Engineer: The target is an enoyl-CoA hydratase-related protein from Nocardia: MSNNDSAVPAAEPTATRFTAVQDGKVLRITITNPKRKNAIDYDTMVALGDTFRSAAEDRAVRAIVLTGEGGDFCTGADLSASADEARRGITSDMVMDAANRLVRAIVDAPVPVIARIRGAAAGVGVGIALAAAQGYAREDSDM

The starting nanobody, numbered sequentially along its chain, is: QVQLQESGGGLVQPGGSLRLSCAASGTVTVIYEMGWYRQAPGKERELVASILSSGSANYAESVEGRFTISRDNVKNTLYLQMNSLKPEDTAMYYCRDFVTRSWGQGTQVTVSS

Predicted structure:
Amino acid sequence: MSNNDSAVPAAEPTATRFTAVQDGKVLRITITNPKRKNAIDYDTMVALGDTFRSAAEDRAVRAIVLTGEGGDFCTGADLSASADEARRGITSDMVMDAANRLVRAIVDAPVPVIARIRGAAAGVGVGIALAAAQGYAREDSDM
Amino acid sequence: QVQLQESGGGLVQPGGSLRLSCAASGTVTVIYEMGWYRQAPGKERELVASILSSGSANYAESVEGRFTISRDNVKNTLYLQMNSLKPEDTAMYYCRDFVTRSWGQGTQVTVSS
Repeated sequence: MSNNDSAVPAAEPTATRFTAVQDGKVLRITITNPKRKNAIDYDTMVALGDTFRSAAEDRAVRAIVLTGEGGDFCTGADLSASADEARRGITSDMVMDAANRLVRAIVDAPVPVIARIRGAAAGVGVGIALAAAQGYAREDSDM
Repeated sequence: QVQLQESGGGLVQPGGSLRLSCAASGTVTVIYEMGWYRQAPGKERELVASILSSGSANYAESVEGRFTISRDNVKNTLYLQMNSLKPEDTAMYYCRDFVTRSWGQGTQVTVSS
């Protein structure tokens, strides 16, 4: 327990794999794990969900554009992270909860979320794409 | 990859002021959301204030009106101006990048006579 307090700042070596950049009234979110076709781990799912929830309260944001870096959108949970997540006490139920909370945050967004989909989408990546497709035109969707 | 470095903590008398700084390095993009947390001995780490790249800020009830969060988007630097400090503000203060979930190493604030 005492070691955990001193190790918490150093234990965040698992960086999230997305960027969020405000460009005028548009928040541009890019998933940045192209070598794994933009699969997302637990930390990325949580932080993405939180970013959408913060953006929902941000009057400076009028639209959100969501895409994947490189040639793919998002292939779902990053299974290569599973062993490290388990070592940190992150269960598969927690991963699924984080994925569900992310999808719900996108569904509940009070501004348009425009998913720019290319290449692969699978697993929770399909859920993300569908949550974004709220009756708005999809430009290059091939799901 | 983002590294966060806090500074500005110290010992101050009740009613005094401190200004904390947090420099973010390892990225060229403006970080969308950043914040300050604090952890008093025997307590869980709690959010103090957060701020979006637009400058929109939120505060914990316990610090509203006394603390002001601000940021410099060109330098990717986060600030916390703490006025009217009370003994209950004594804690280790941490900077956080909410996008990367990165933490700084913390800076100690001690409010005591």

Analyst: All structures and outcomes here are computational predictions, judged at the binding interface, rather than measurements.

Engineer: Will the target be bound less tightly after the binder changes Tyr32His and Phe98Tyr?

Analyst: Yes, far less tightly, by prediction. In CDR1, Tyr32 rests against target Ala20, Leu27 and Thr51 and hydrogen-bonds to target Asp58, while Phe98 in CDR3 only grazes target Ala47. The variant cannot be placed reliably. Losing Tyr32 is a plausible cause, but neither change is isolated. The starting design remains the parent, the design on which the next variant is built.

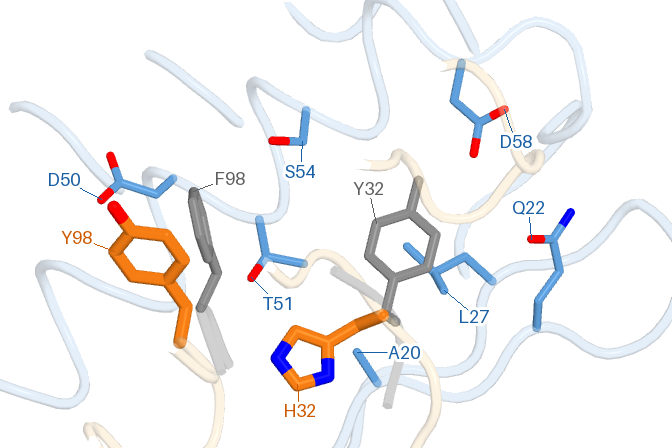
Tyr32His and Phe98Tyr laid onto the parent's pose near target Leu27, Thr51 and Asp58, with old side chains gray, new ones orange and target residues blue. Here and below, any dashes link polar atoms that lie close in one sampled model; the text goes by what most predictions agree on, which may be fewer bonds.

Engineer: With Leu52His and Ser53Lys in CDR2, is binding tightened or loosened?

Analyst: Greatly loosened, by the look of the prediction, so the parent stays. Binder Leu52 lies against target Asp58, and binder Ser53 hydrogen-bonds to target Gln22. A polar ring and a long, charged chain may suit those spots poorly, though no dependable pose emerges to show it.

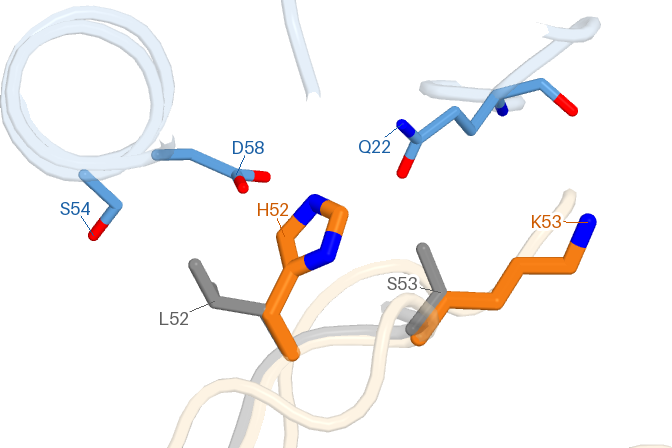
Leu52His and Ser53Lys overlaid on the parent's pose, with target Gln22, Ser54 and Asp58.

Engineer: What verdict would you give Thr29Pro in CDR1 with Arg101Phe in CDR3?

Analyst: Unfavourable; predicted binding goes down, and both are dropped. Binder Thr29 contacts target Val21, while binder Arg101 lies along target Thr16, Val46 and Ala47 and forms a salt bridge with Asp43. Phenylalanine cannot pair charges and proline restricts the backbone. Either could matter, as the variant's placement is uncertain.

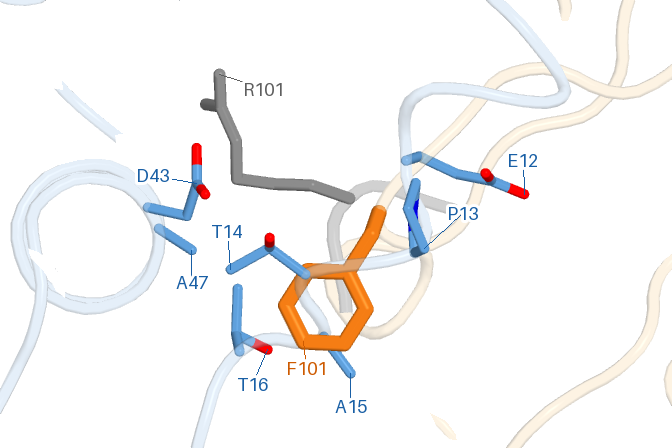
Arg101Phe overlaid on the parent's pose, with target Thr16, Asp43 and Ala47.

Engineer: Are binder Ser54Asn and Thr100Tyr together harmful or helpful to the complex?

Analyst: Very harmful, as modelled, so neither is kept. Ser54 in CDR2 brushes target Gln22, Asp58 and Ala60, and Thr100 in CDR3 brushes target Ala15 and Thr16. Larger side chains may not fit there, but such faint contacts do not explain why the variant lacks a convincing pose.

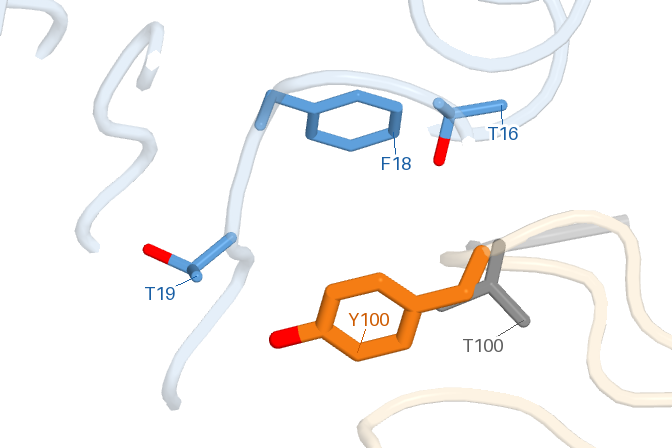
Thr100Tyr overlaid on the parent's pose, with target Thr16, Phe18 and Thr19.

Engineer: Will the target be bound less tightly after Glu33Pro in CDR1?

Analyst: Yes, much less tightly in the prediction, and the parent stands. Binder Glu33 hydrogen-bonds to Ser54 on a target helix. Proline's side chain cannot make that bond and may distort the loop. The variant has no clear position on the target.

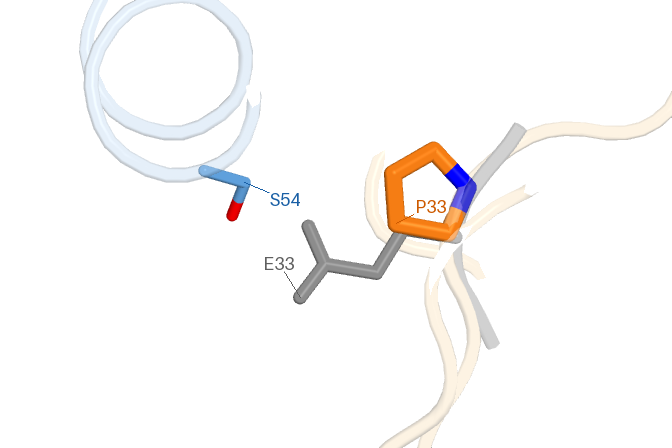
Glu33Pro overlaid on the parent's pose, with target Ser54.

Engineer: With Glu33Tyr instead, is binding tightened or loosened?

Analyst: Sharply loosened, as computed, again without a trustworthy pose. Tyrosine can form hydrogen bonds, so the link to target Ser54 may depend on glutamate's reach or its carboxylate. The binder keeps Glu33.

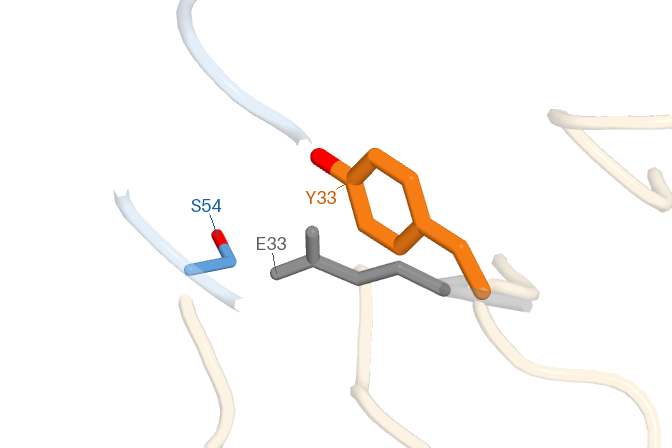
Glu33Tyr with target Ser54.

Engineer: What is your verdict on Tyr32Asn with Phe98Leu?

Analyst: Unfavourable; expected binding falls steeply, and the pair is discarded. Asparagine is probably too short to span target Ala20, Leu27, Thr51 and Asp58 as tyrosine does. But the binder also loses the Phe98 ring near target Ala47, and the new contacts are uncertain.

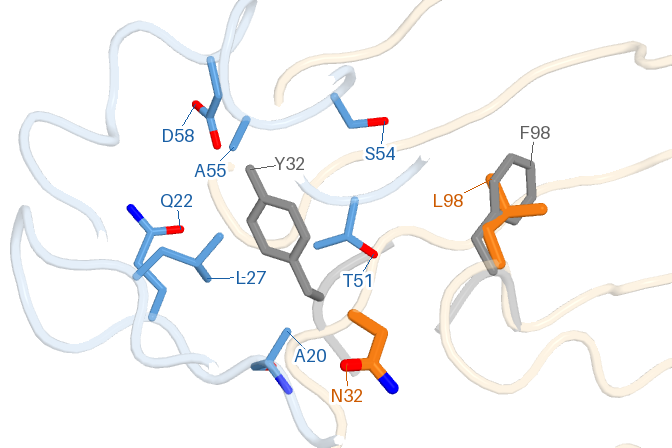
Tyr32Asn and Phe98Leu overlaid on the parent's pose, with target Ala20, Leu27, Thr51 and Asp58.

Engineer: Is Tyr32Met with Arg101Met harmful or helpful?

Analyst: Strongly harmful, by prediction, leaving the parent unchanged. Methionine offers nonpolar surface, but replaces neither tyrosine's hydrogen bond to target Asp58 nor arginine's salt bridge to target Asp43. No reliable complex results, and the effects cannot be separated.

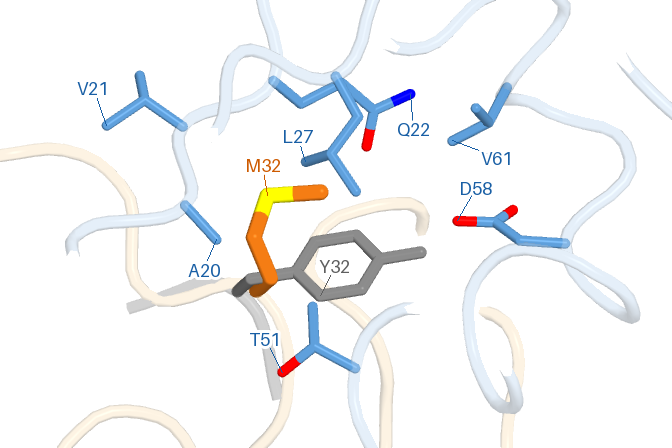
Tyr32Met overlaid on the parent's pose, with target Ala20, Leu27, Thr51 and Asp58.

Engineer: Will the target be bound less tightly after Leu52Phe?

Analyst: No, far more tightly, as predicted, and this becomes the parent. Where leucine meets only target Asp58, phenylalanine covers target Ser54, Glu57 and Asp58, where the helix gives way to a loop. Binder Tyr32 gains packing against target Asp58 and Val61, and binder Val99 against target Ala20, although binder Arg101 loses its salt bridge. The broad, flat ring seems to seat the surrounding interface better.

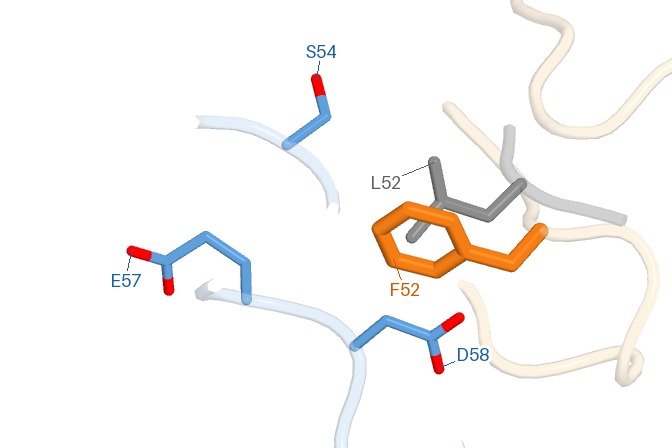
Leu52Phe with target Ser54, Glu57 and Asp58.

Engineer: With binder Asn58Lys and Thr100Ser, is binding tightened or loosened?

Analyst: Tightened, by the look of the model, and both join the parent. Asn58 in CDR2 has no lasting contact, whereas lysine reaches target Glu57 to form a salt bridge. Serine skims target Thr16 just as threonine does. The binder shifts, and its Arg101 regains target Thr16 and the bridge to Asp43, while its Ser53 and Val99 let go of target Gln22 and Ala20, respectively. The new charge pair may contribute, but it is not tested alone.

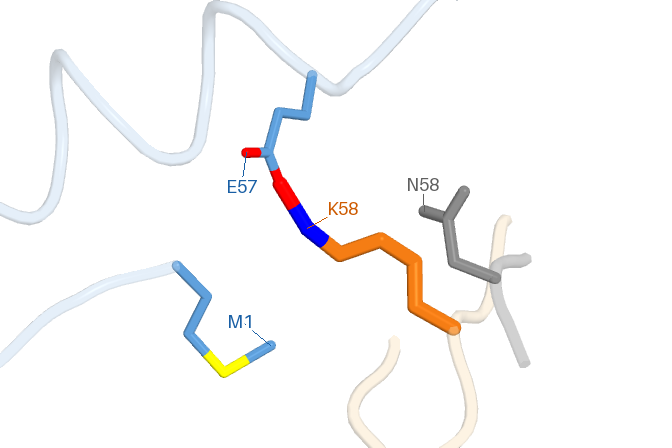
Asn58Lys with target Met1 and Glu57.

Engineer: What verdict would you give Ser50Lys with Phe52Ala, both in CDR2?

Analyst: Neutral; predicted binding is about flat, so the parent stays. Alanine gives up the ring's packing on target Ser54 and Asp58, scarcely reaching the latter. Lysine grazes target Ser54, where serine has no steady contact. As the pose moves, binder Ser54 gains a hydrogen bond to target Asp58, and binder Lys58 trades its salt bridge for packing on target Glu57. These adjustments may offset the missing ring.

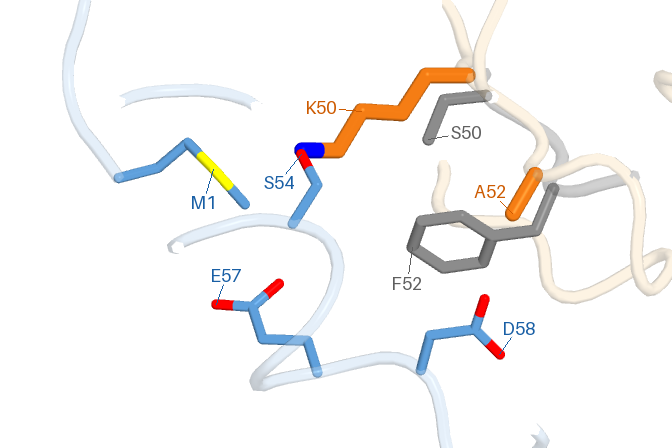
Phe52Ala and Ser50Lys with target Ser54, Glu57 and Asp58.

Engineer: Is binder Ser54Asp harmful or helpful to the complex?

Analyst: Very harmful, as computed, and it is dropped. The serine sits at the fringe of target Asp58 and Ala60. Aspartate would bring negative charge close to that acidic residue, so repulsion or crowding is plausible, though the variant's pose is too uncertain to tell.

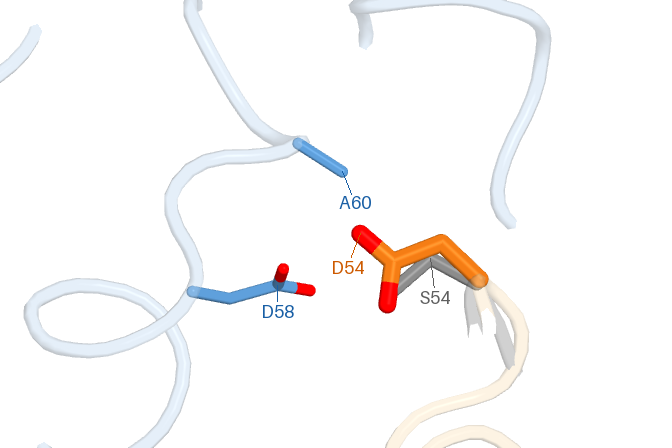
Ser54Asp overlaid on the parent's pose, with target Asp58 and Ala60.

Engineer: Will the target be bound less tightly after Phe52Ile?

Analyst: Yes, far less tightly, in the model, so phenylalanine stays. Isoleucine holds target Asp58 but loses target Ser54. The binder moves, and its Tyr32 leaves target Val61, although its Ser53 recovers the bond to target Gln22. Like leucine, this branched side chain appears to cover the helix end less well than the ring.

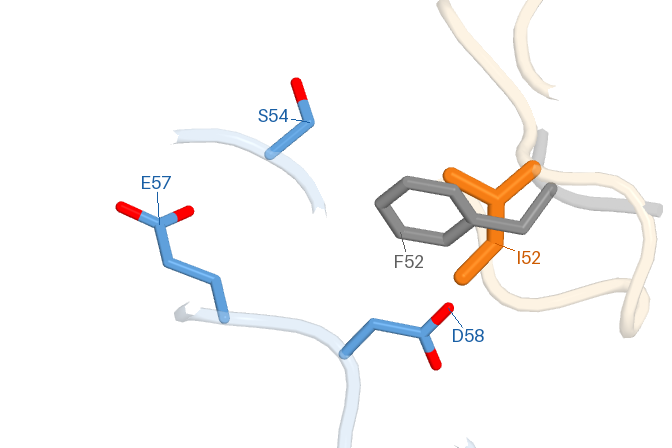
Phe52Ile with target Ser54, Glu57 and Asp58.

Engineer: With Tyr32Ile, is binding tightened or loosened?

Analyst: Greatly loosened, going by the prediction, so tyrosine is retained. Isoleucine keeps target Leu27 and Thr51 but loses Ala20, Ala55, Val61 and the hydrogen bond to Asp58. In the shifted pose, binder Val30 picks up target Phe18 and Thr19, but binder Thr29 leaves target Val21, binder Val99 loses its hold on target Thr16 and Phe18, and binder Glu33 approaches the like charge of target Glu57. This lone change suggests that Tyr32 anchors the whole arrangement.

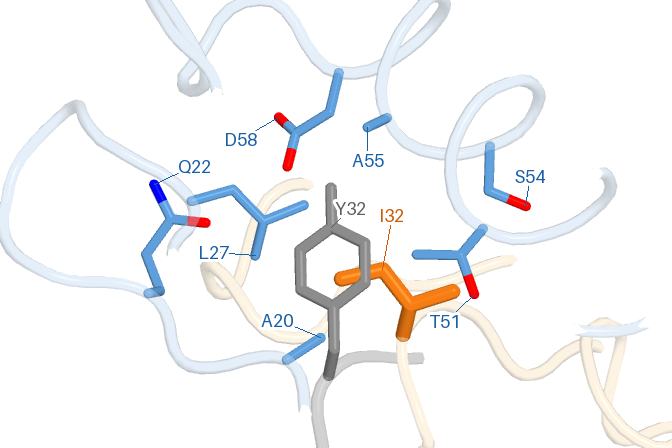
Tyr32Ile with target Ala20, Leu27, Thr51, Ala55 and Asp58.

Engineer: How would you judge Phe52Pro with Ser56Asn in CDR2?

Analyst: Unfavourable; modelled binding drops a long way, and neither is kept. Proline contacts target Asp58 but misses target Ser54, while asparagine adds only a light touch on target Ala60 to serine's on Asp58. Binder Ser53 and Ser54 gain hydrogen bonds to target Gln22 and Asp58, respectively, apparently too little to compensate.

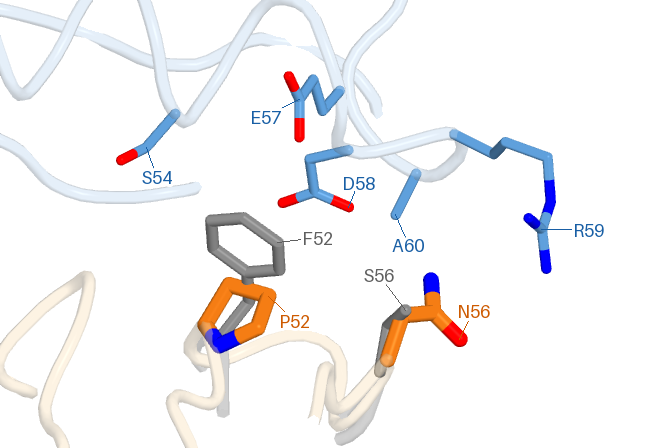
Phe52Pro and Ser56Asn with target Ser54, Asp58 and Ala60.

Engineer: Is Ile31Leu with Arg101Thr harmful or helpful?

Analyst: Helpful, by prediction, and this becomes the parent. Position 31 in CDR1 has no steady target contact either way. Threonine at 101 keeps target Thr16 but gives up Val46, Ala47 and the salt bridge to Asp43. The contacts do not explain the gain, and neither change can take the credit alone.

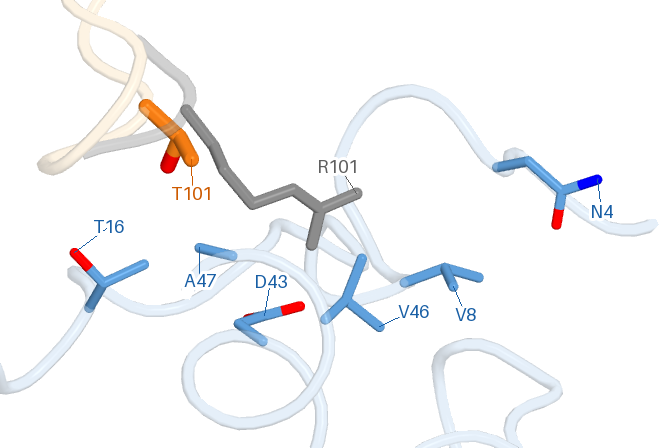
Arg101Thr with target Thr16, Asp43, Val46 and Ala47.

Engineer: Will the target be bound less tightly after Ser100Leu in CDR3?

Analyst: Yes, much less tightly, as computed, so serine stays. Both side chains merely brush target Thr16, leaving the loss unexplained by contacts. Bulk may disturb this loop, which would also fit the variant containing Thr100Tyr.

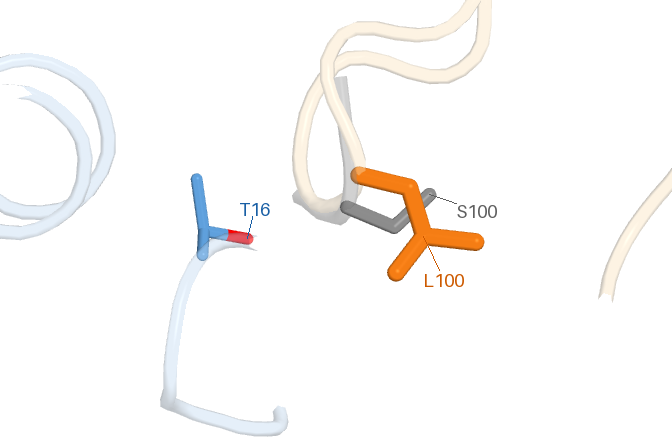
Ser100Leu with target Thr16.

Engineer: Which design comes out best overall?

Analyst: The one carrying Ile31Leu, Leu52Phe, Asn58Lys, Thr100Ser and Arg101Thr. It is predicted to bind far better than the start, with a confidently modelled interface: QVQLQESGGGLVQPGGSLRLSCAASGTVTVLYEMGWYRQAPGKERELVASIFSSGSAKYAESVEGRFTISRDNVKNTLYLQMNSLKPEDTAMYYCRDFVSTSWGQGTQVTVSS

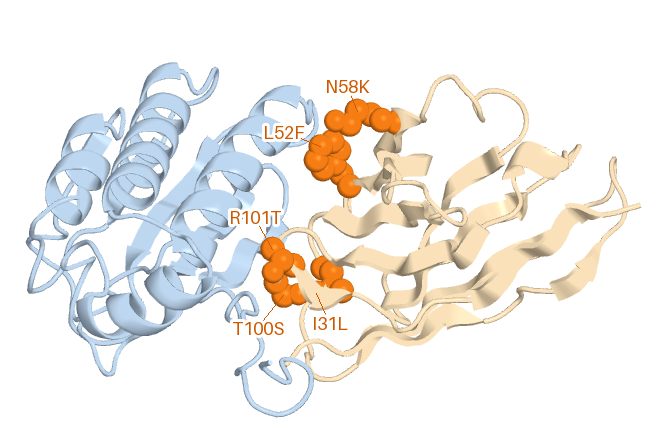
The whole final complex, with the target pale blue, the binder pale orange and side chains that differ from the start as orange spheres.

Engineer: What does this target want from a binder?

Analyst: The predictions favour aromatic rings at binder positions 32 and 52. Tyr32 lies against target Ala20, Leu27, Ala55 and Val61 while hydrogen-bonding to Asp58, and Phe52 covers target Ser54 and Asp58. Around these, they favour binder Glu33 bonding to target Ser54 and, on the evidence of a paired change, binder Lys58 opposite target Glu57. Smaller side chains complete the interface: binder Thr29 meets target Val21, binder Thr101 meets target Thr16, and binder Val99 rests on target Phe18 and Thr19 with a backbone hydrogen bond to Thr16. A salt bridge to target Asp43 appears dispensable.

On the binder, the predictions argue against replacing Tyr32 or Glu33, putting an acid at 54 or adding bulk at 100. Branched aliphatic side chains at 52 fall well short of phenylalanine, and alanine there breaks even in a variant that also carries Lys50 and shifts its pose.